Nanobody design against the exodeoxyribonuclease V alpha subunit from Pseudomonadota

Target: MKTSSNLPHNTDHPQEKLQGSVERVTFHSESSGFCVLRVKVKGQRELITVIGSAASATAGEYIDCLGFWVNDRQHGQQFKTVSIKIVPPTTAKAV

Starting nanobody, numbered sequentially: QVQLQESGGGLVQPGGSLRLSCAASGTPIRFDALGWYRQAPGKERELVASIDPGGVTEYAESVEGRFTISRDNVKNTLYLQMNSLKPEDTAMYYCRDFTYDSWGQGTQVTVSS

Here is the predicted structure of the unmutated complex.
């Protein structure tokens, strides 16, 4: 039986991955999950604004995101997510 | 560029009402998380109400039931309806666009008899 689980996604923009640690939670709605995060990303000098939905959002968490970049001349690069996943950080241990 | 301009503050008696407006220009606010903050003298700035892009609202306990945040995407404007005002609501009120981390300059609300 084929049940369609094809969720809408934006095929007009290449989807990319972004990983990093949450430096600050600028906004989080606990009821809807909508969030705006400032994220430290390897290879980026400035914090990246990450916009999406998550059940919880806490500074210090490591996240793995799927989405796309949006440029904002006044506020810098933003990453709009399709998904946000809280993951264990890859630190000094290979597992 | 994104600019936010508050208006609608003023002097009001306890129990009165005011409606604050935050006019946005530069980008549509339709897809943004937005909020109202206030700062009383000698206190830290606090969030009093927020609205997400889906229209989900949240309120500080101190204002719940008295304040209503809303958005008009056609006018590109955020509102705060403040009813049953109390002297402790006296503060400078700021709107914020969380998505762009933009702030207005503030509008003063003074509740005094």
């Amino acid at each position: 039986m084929k049940t369609s689980s094809n969720l809408p996604h934006n095929t007009d923009h290449p989807q990319e991955k972004l990983q990093g640690s949450v430096e600050r939670v600028t906004f989080h709605s606990e009821s809807s999950g909508f969030c705006v995060l400032r994220v430290k990303v390897k290879g980026q000098r400035e914090l990246i604004t990450v916009i999406g939905s998550a059940a919880s959002a806490t500074a210090g968490e490591y996240i793995d995101c799927l989405g796309f970049w949006v440029n904002d001349r006044q506020h810098g690069q933003q990453f709009k997510t399709v998904s946000i996943k809280i993951v264990p950080p890859t630190t000094a241990k290979a597992v | 560029q994104v600019q936010l301009q508050e208006s609608g503050g003023g002097l009001v008696q306890p129990g009165g009402s005011l409606r604050l407006s935050c006019a946005a220009s530069g980008t549509p606010i339709r897809f943004d998380a937005l909020g109202w903050y206030r700062q009383a003298p000698g206190k830290e700035r606090e969030l009093v109400a927020s609205i997400d892009p889906g229209g989900v609202t949240e309120y500080a306990e101190s204002v719940e039931g008295r304040f209503t945040i809303s958005r008009d995407n056609v006018k590109n404007t955020l509102y705060l309806q403040m009813n049953s005002l109390k002297p402790e609501d006296t503060a400078m009120y700021y709107c914020r666009d969380f998505t762009y981390d933009s702030w207005g300059q503030g509008t003063q609300v003074t509740v005094s008899s």

All structures and binding effects here are computed predictions that would need testing in the laboratory.

1. What does T99I, in the nanobody's CDR3, do to the starting design? Prediction: It is expected to enhance affinity. Thr99 made a backbone hydrogen bond to target Gln78. Ile99 makes one to target Arg38 instead and packs against target Ile51, while binder Asp101 gains a salt bridge with target Arg24. A nonpolar side chain probably suits the hydrophobic surface of Ile51. This candidate becomes the parent, the design that further substitutions build on and are compared with.

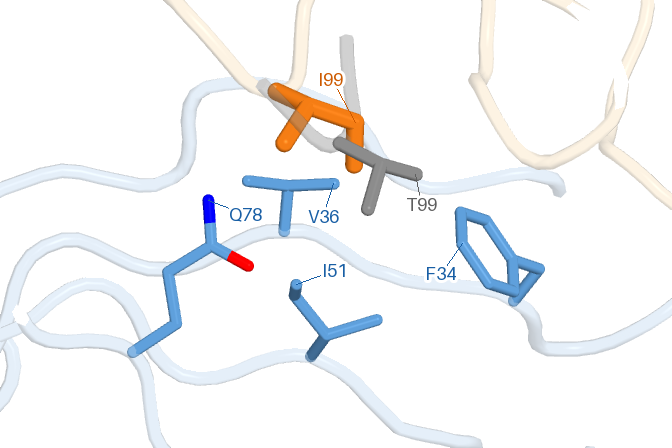
T99I, with the old side chain in gray, the new one in orange, and target Phe34, Val36, Ile51 and Gln78 in blue. In every panel, a dashed line is a polar contact in that particular model; the discussion ignores those that don't recur across predictions.

2. How does the parent respond to A33M in CDR1, with D52H and T57N in CDR2? Prediction: The candidate falls far behind and is set aside. In the parent, Ala33 rests on target Phe27 and Phe34, Asp52 touches Phe34 and hydrogen bonds to target Ser32, and Thr57 only grazes target Ser31. No reliable bound arrangement emerges for the candidate. Larger side chains at 33 and 52 may crowd the aromatic rings, but no single substitution can be blamed.

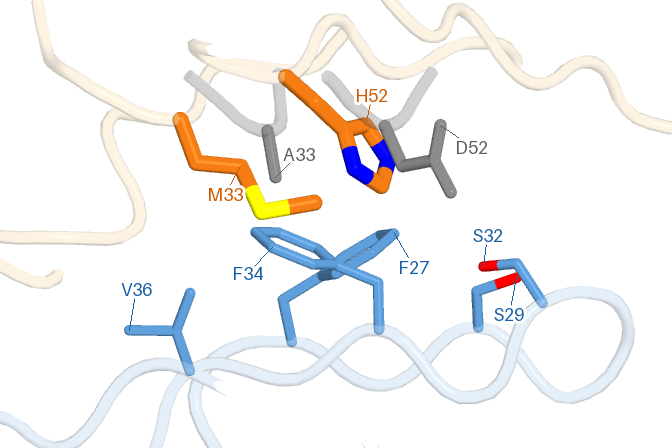
D52H and A33M beside target Phe27, Ser32 and Phe34.

3. What follows from S50N and E58W in CDR2, plus D101H in CDR3? Prediction: Together they are expected to reduce affinity sharply, so the parent stays. Asn50 lies against target Phe27, as Ser50 did. Glu58 hydrogen bonded to the side chains of target Ser29 and Ser31 and the backbone of Glu30 and Ser31, whereas Trp58 finds no lasting contact. His101 trades the Arg24 salt bridge for packing on target Thr26. The lost polar contacts may outweigh the gains, which include a backbone hydrogen bond from binder Gln1 to target His75.

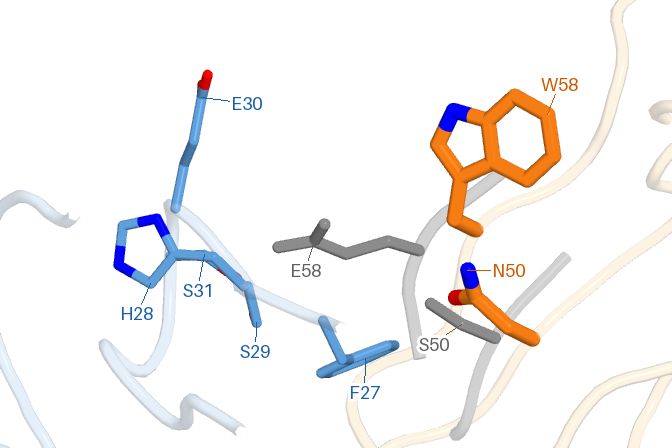
E58W and S50N with target Phe27, Ser29, Glu30 and Ser31.

4. How does D52G in CDR2 fare with F98Y and Y100V in CDR3? Prediction: This combination underperforms badly in silico and is dropped. Gly52 gives up the contacts of Asp52 with target Ser32 and Phe34. Val100 still touches target His75 but cannot form the side-chain hydrogen bond that Tyr100 made there. Tyr98 packs on target Thr26 and Phe27, like Phe98, and adds a backbone hydrogen bond to target Arg38. Trimming two contacting side chains is a plausible cause, although the effects are not separated.

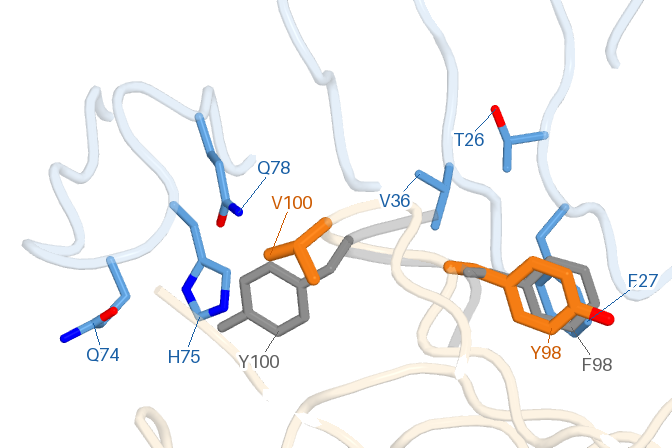
F98Y and Y100V near target Thr26, Phe27, His75 and Gln78.

5. What is the effect of D52Q alone in CDR2? Prediction: It comes out behind the parent, and Asp52 is kept. Gln52 preserves both the hydrogen bond to target Ser32 and the packing on target Phe34. The losses appear nearby, where binder Ala33, Val56 and Glu58 stop packing on target Phe27, Ser32 and Ser29, respectively. The longer, neutral side chain may keep its own partners at the cost of displacing its neighbors.

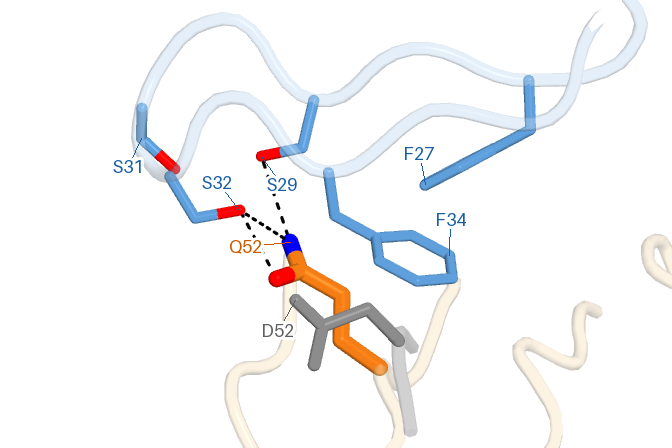
D52Q among target Phe27, Ser29, Ser32 and Phe34.

6. How does P53F in CDR2 compare with the parent? Prediction: A large drop in affinity is expected, and Pro53 stays. The proline sits against target Phe34, but with phenylalanine the complex cannot be modelled with confidence. Proline offers a compact nonpolar surface and restricts the backbone, so the substitution may both overfill the site and loosen the loop.

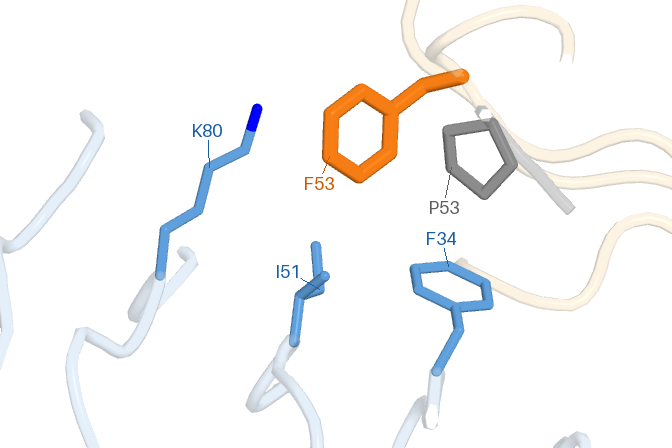
P53F next to target Phe34, Ile51 and Lys80.

7. What happens when CDR3 takes I99R and D101S? Prediction: The pair underperforms in silico and is not retained. Arg99 still packs on target Ile51, also reaches target Gln78, and forms a salt bridge with target Asp72, but it lacks the backbone hydrogen bond from Ile99 to target Arg38. Ser101 loses the salt bridge to target Arg24 and merely brushes Arg38. The new ion pair apparently fails to compensate, though either substitution could be responsible.

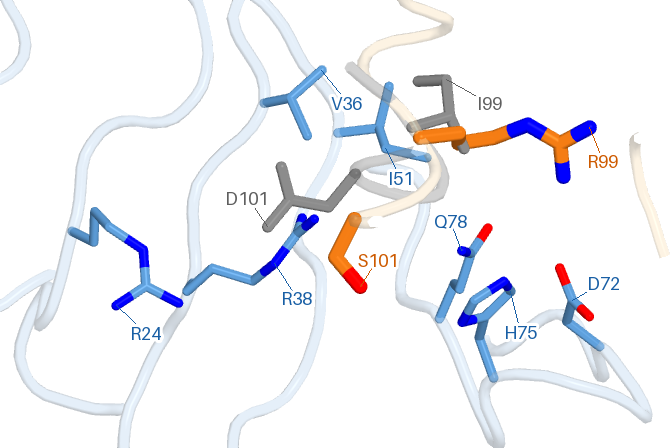
I99R and D101S with target Arg24, Arg38, Ile51, Asp72 and Gln78.

8. Where do T27N in CDR1 and E58L in CDR2 leave the design? Prediction: They put it behind the parent, which is kept. Binder position 27 is peripheral, with threonine skimming target Gln74 and asparagine skimming target His75. Leu58 has no steady partner, and its hydrocarbon side chain cannot replace the glutamate's hydrogen bonds to the target's Ser29 to Ser31 stretch. That loss is the likelier explanation, but it is not isolated here.

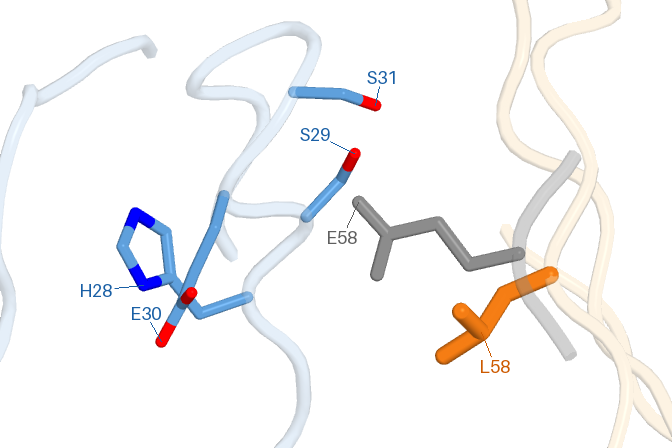
E58L facing target Ser29, Glu30 and Ser31.

9. What comes of combining E58I in CDR2 with F98W and D101T in CDR3? Prediction: The candidate ends up well behind and is discarded. In the parent, these positions supply hydrogen bonds around target Ser29, packing on target Thr26 and Phe27, and the salt bridge to target Arg24. The candidate has no dependable modelled pose, so its contacts cannot show which change matters most.

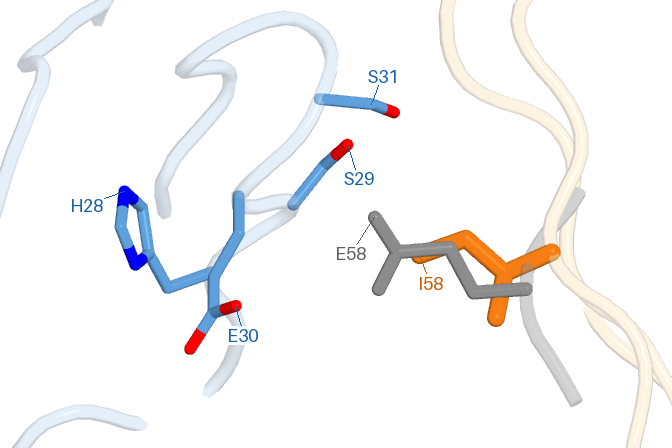
E58I alongside target His28, Ser29, Glu30 and Ser31.

10. What does E58R in CDR2 do by itself? Prediction: It is expected to reduce affinity, so Glu58 remains. Arg58 makes no persistent contact, even with the acidic target Glu30 nearby, and binder Val56 loses its packing on target Ser32. Glutamate can accept hydrogen bonds from serine hydroxyls and backbone amides, whereas arginine's side chain is a donor. This stretch of the target seems better matched to an acceptor.

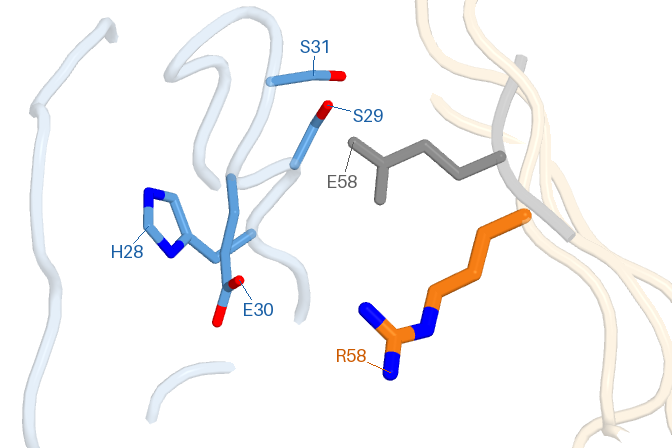
E58R by target Ser29, Glu30 and Ser31.

11. How does V56N in CDR2 perform with R96L and F98W in CDR3? Prediction: The three underperform by a wide margin in silico, leaving the parent in place. Asn56 still lies on target Ser32. Leu96 removes a positive charge that sat close to target Arg24 but makes no stable contact. Trp98 keeps the packing on target Thr26 and Phe27 and adds a backbone hydrogen bond to target Arg38. Binder Glu58 loses some contact with target Ser29 and Ser31, yet these shifts hardly explain so large a decline.

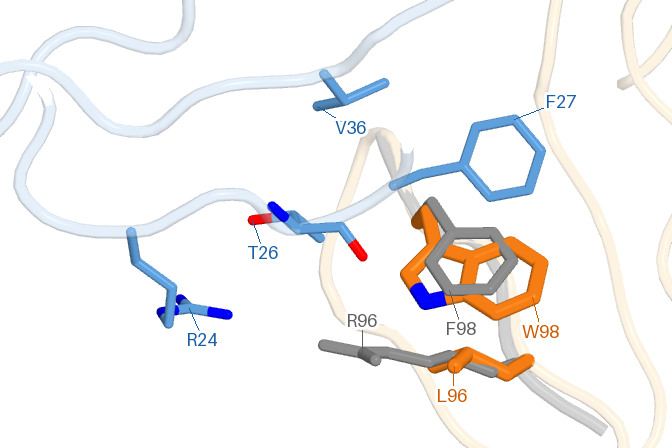
F98W and R96L near target Arg24, Thr26, Phe27 and Val36.

12. What results from pairing D52E in CDR2 with F98Y in CDR3? Prediction: Affinity is expected to fall, and the parent is unchanged. Glu52 keeps the contacts with target Ser32 and Phe34, adding packing on target Phe27 and a hydrogen bond to target Ser29. Tyr98 touches Phe27 but loses the contact that Phe98 had with target Thr26. As with glutamine, extra length at 52 may disturb the surrounding fit, though two residues change here.

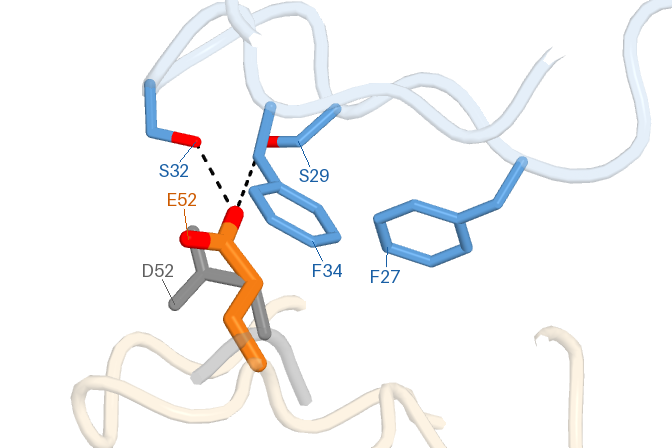
D52E with target Phe27, Ser29, Ser32 and Phe34.

13. How does F98Y fare alongside D101G, both in CDR3? Prediction: The pair outperforms the parent in silico and takes its place. Tyr98 retains the packing on target Thr26 and Phe27 and gains a backbone hydrogen bond to target Arg38. Gly101 gives up the salt bridge to target Arg24 and only grazes Arg38, while binder Arg96 no longer sits near the like charge of Arg24. Binder Glu58 loses its bonds to the backbone of target Glu30 and Ser31. CDR3 may settle well enough to offset these lost bonds.

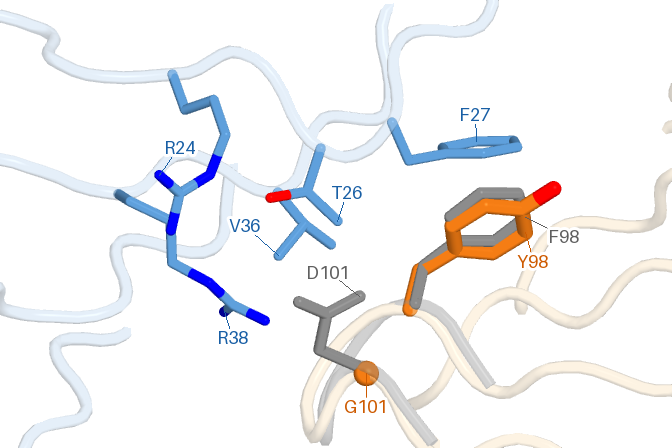
F98Y and D101G beside target Arg24, Thr26, Phe27 and Arg38.

14. What do F31M in CDR1 and E58I in CDR2 do to this parent? Prediction: They are expected to reduce affinity greatly, and neither is kept. Binder Phe31 lightly touched target Phe34 and Lys80, and Met31 just reaches Phe34. Ile58 loses the glutamate's hydrogen bond to target Ser29 without finding another partner, and binder Ser50 comes off target Phe27. A nonpolar residue at 58 again looks poorly suited, although Met31 may share the blame.

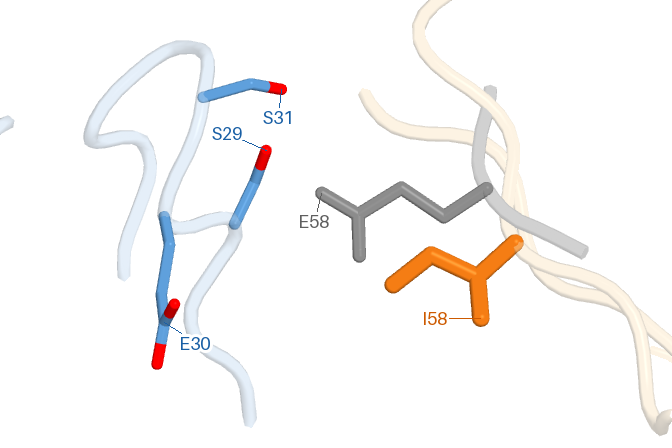
E58I opposite target Ser29, Glu30 and Ser31.

15. What happens if Y98F restores the original phenylalanine in CDR3? Prediction: The reversal comes out behind, so Tyr98 stays. Phe98 still packs on target Thr26 and Phe27 but lacks the backbone hydrogen bond to target Arg38. Binder Asp52 also loses contact with Phe27, while Glu58 regains a bond to the backbone of target Glu30. This single change shows that tyrosine is favored when Gly101 is present. Since the Arg38 bond involves the backbone, the hydroxyl may help indirectly by positioning the loop.

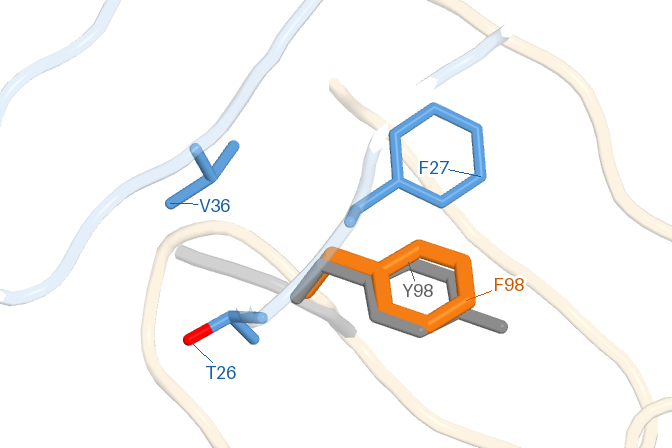
Y98F against target Thr26, Phe27 and Val36.

16. How does the parent respond to G101V in CDR3? Prediction: It underperforms severely in silico, and Gly101 is retained. Both residues make only glancing contact with target Arg38, so the contacts do not explain the result. Valine's branched side chain may restrict a backbone shape that glycine adopts easily.

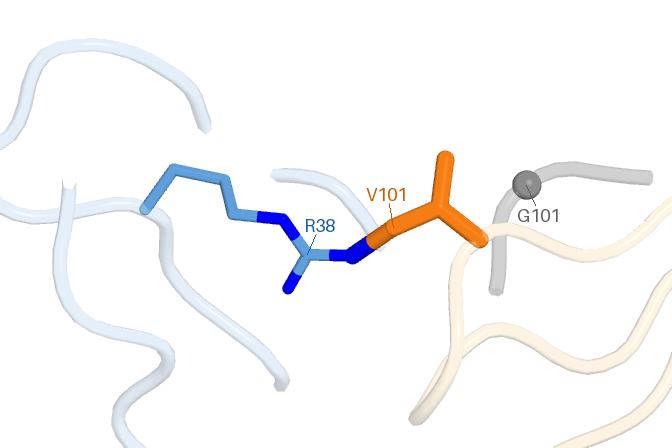
G101V near target Arg38.

17. What is the effect of G26L and F31D in CDR1, with G54N in CDR2? Prediction: The combination is expected to enhance affinity and becomes the parent. Leu26, like the glycine it replaces, has no steady target contact. Asp31 skims target Phe34 and Lys80 as Phe31 did, and Asn54 newly brushes target Ser32. Binder Tyr100 gains a hydrogen bond to target Asp72, while Glu58 loses its bond to target Ser29. A negative charge near Lys80 might help, but no salt bridge is seen and no single substitution can be credited.

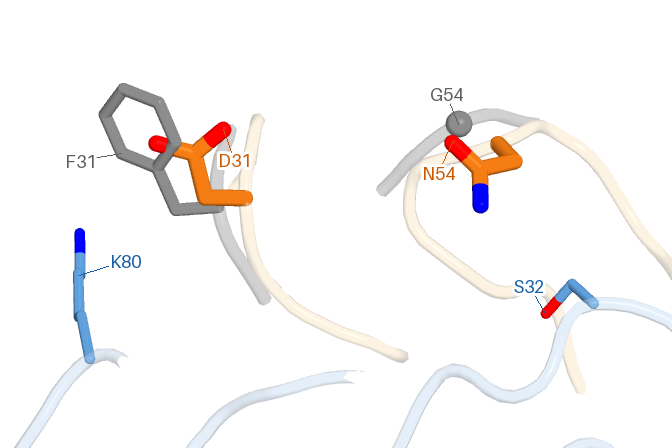
F31D and G54N with target Ser32 and Lys80.

Candidate 17 is the best design overall, carrying G26L, F31D, G54N, F98Y, T99I and D101G. It comes out far ahead of the starting nanobody in the prediction, and its interface is modelled with confidence.

Final sequence: QVQLQESGGGLVQPGGSLRLSCAASLTPIRDDALGWYRQAPGKERELVASIDPNGVTEYAESVEGRFTISRDNVKNTLYLQMNSLKPEDTAMYYCRDYIYGSWGQGTQVTVSS

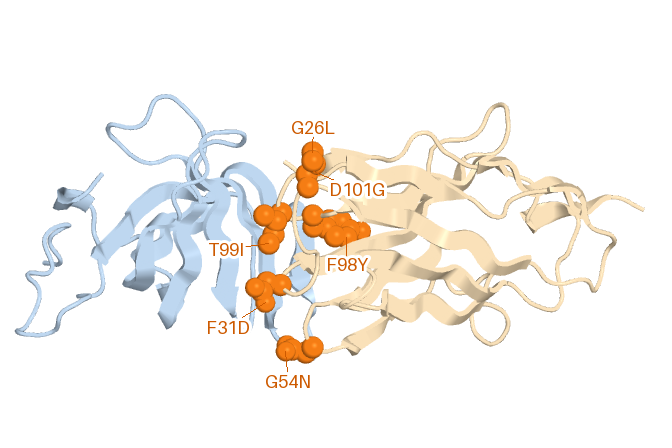
The final complex, with the target in pale blue, the nanobody in pale orange, and side chains that differ from the start as orange spheres.

Against this target, the predictions favor compact residues around its Phe27, Ser32 and Phe34. Binder Ala33 and Asp52 lie against both aromatic rings, Pro53 covers Phe34, and Val56 rests on Ser32, to which Asp52 also hydrogen bonds. In CDR3 they favor tyrosine at 98, over target Thr26 and Phe27, and nonpolar isoleucine at 99, over target Val36 and Ile51, with both backbones bonding to target Arg38. Binder Tyr100, whose role was never isolated, offers a ring to target His75 and Gln78 and hydrogen bonds to Asp72 and Gln78. Binder Gln1 adds contact with target Gln74 and His75.

The predictions argue against longer side chains at binder position 52, phenylalanine at 53, and valine in place of Gly101. They also favor keeping Glu58, since every candidate with arginine or a hydrophobic residue there fell behind, even though its hydrogen bonds fade from the final model. An added salt bridge or a relieved charge repulsion does not guarantee higher predicted affinity, so judge each substitution by what happens to its neighbors as well.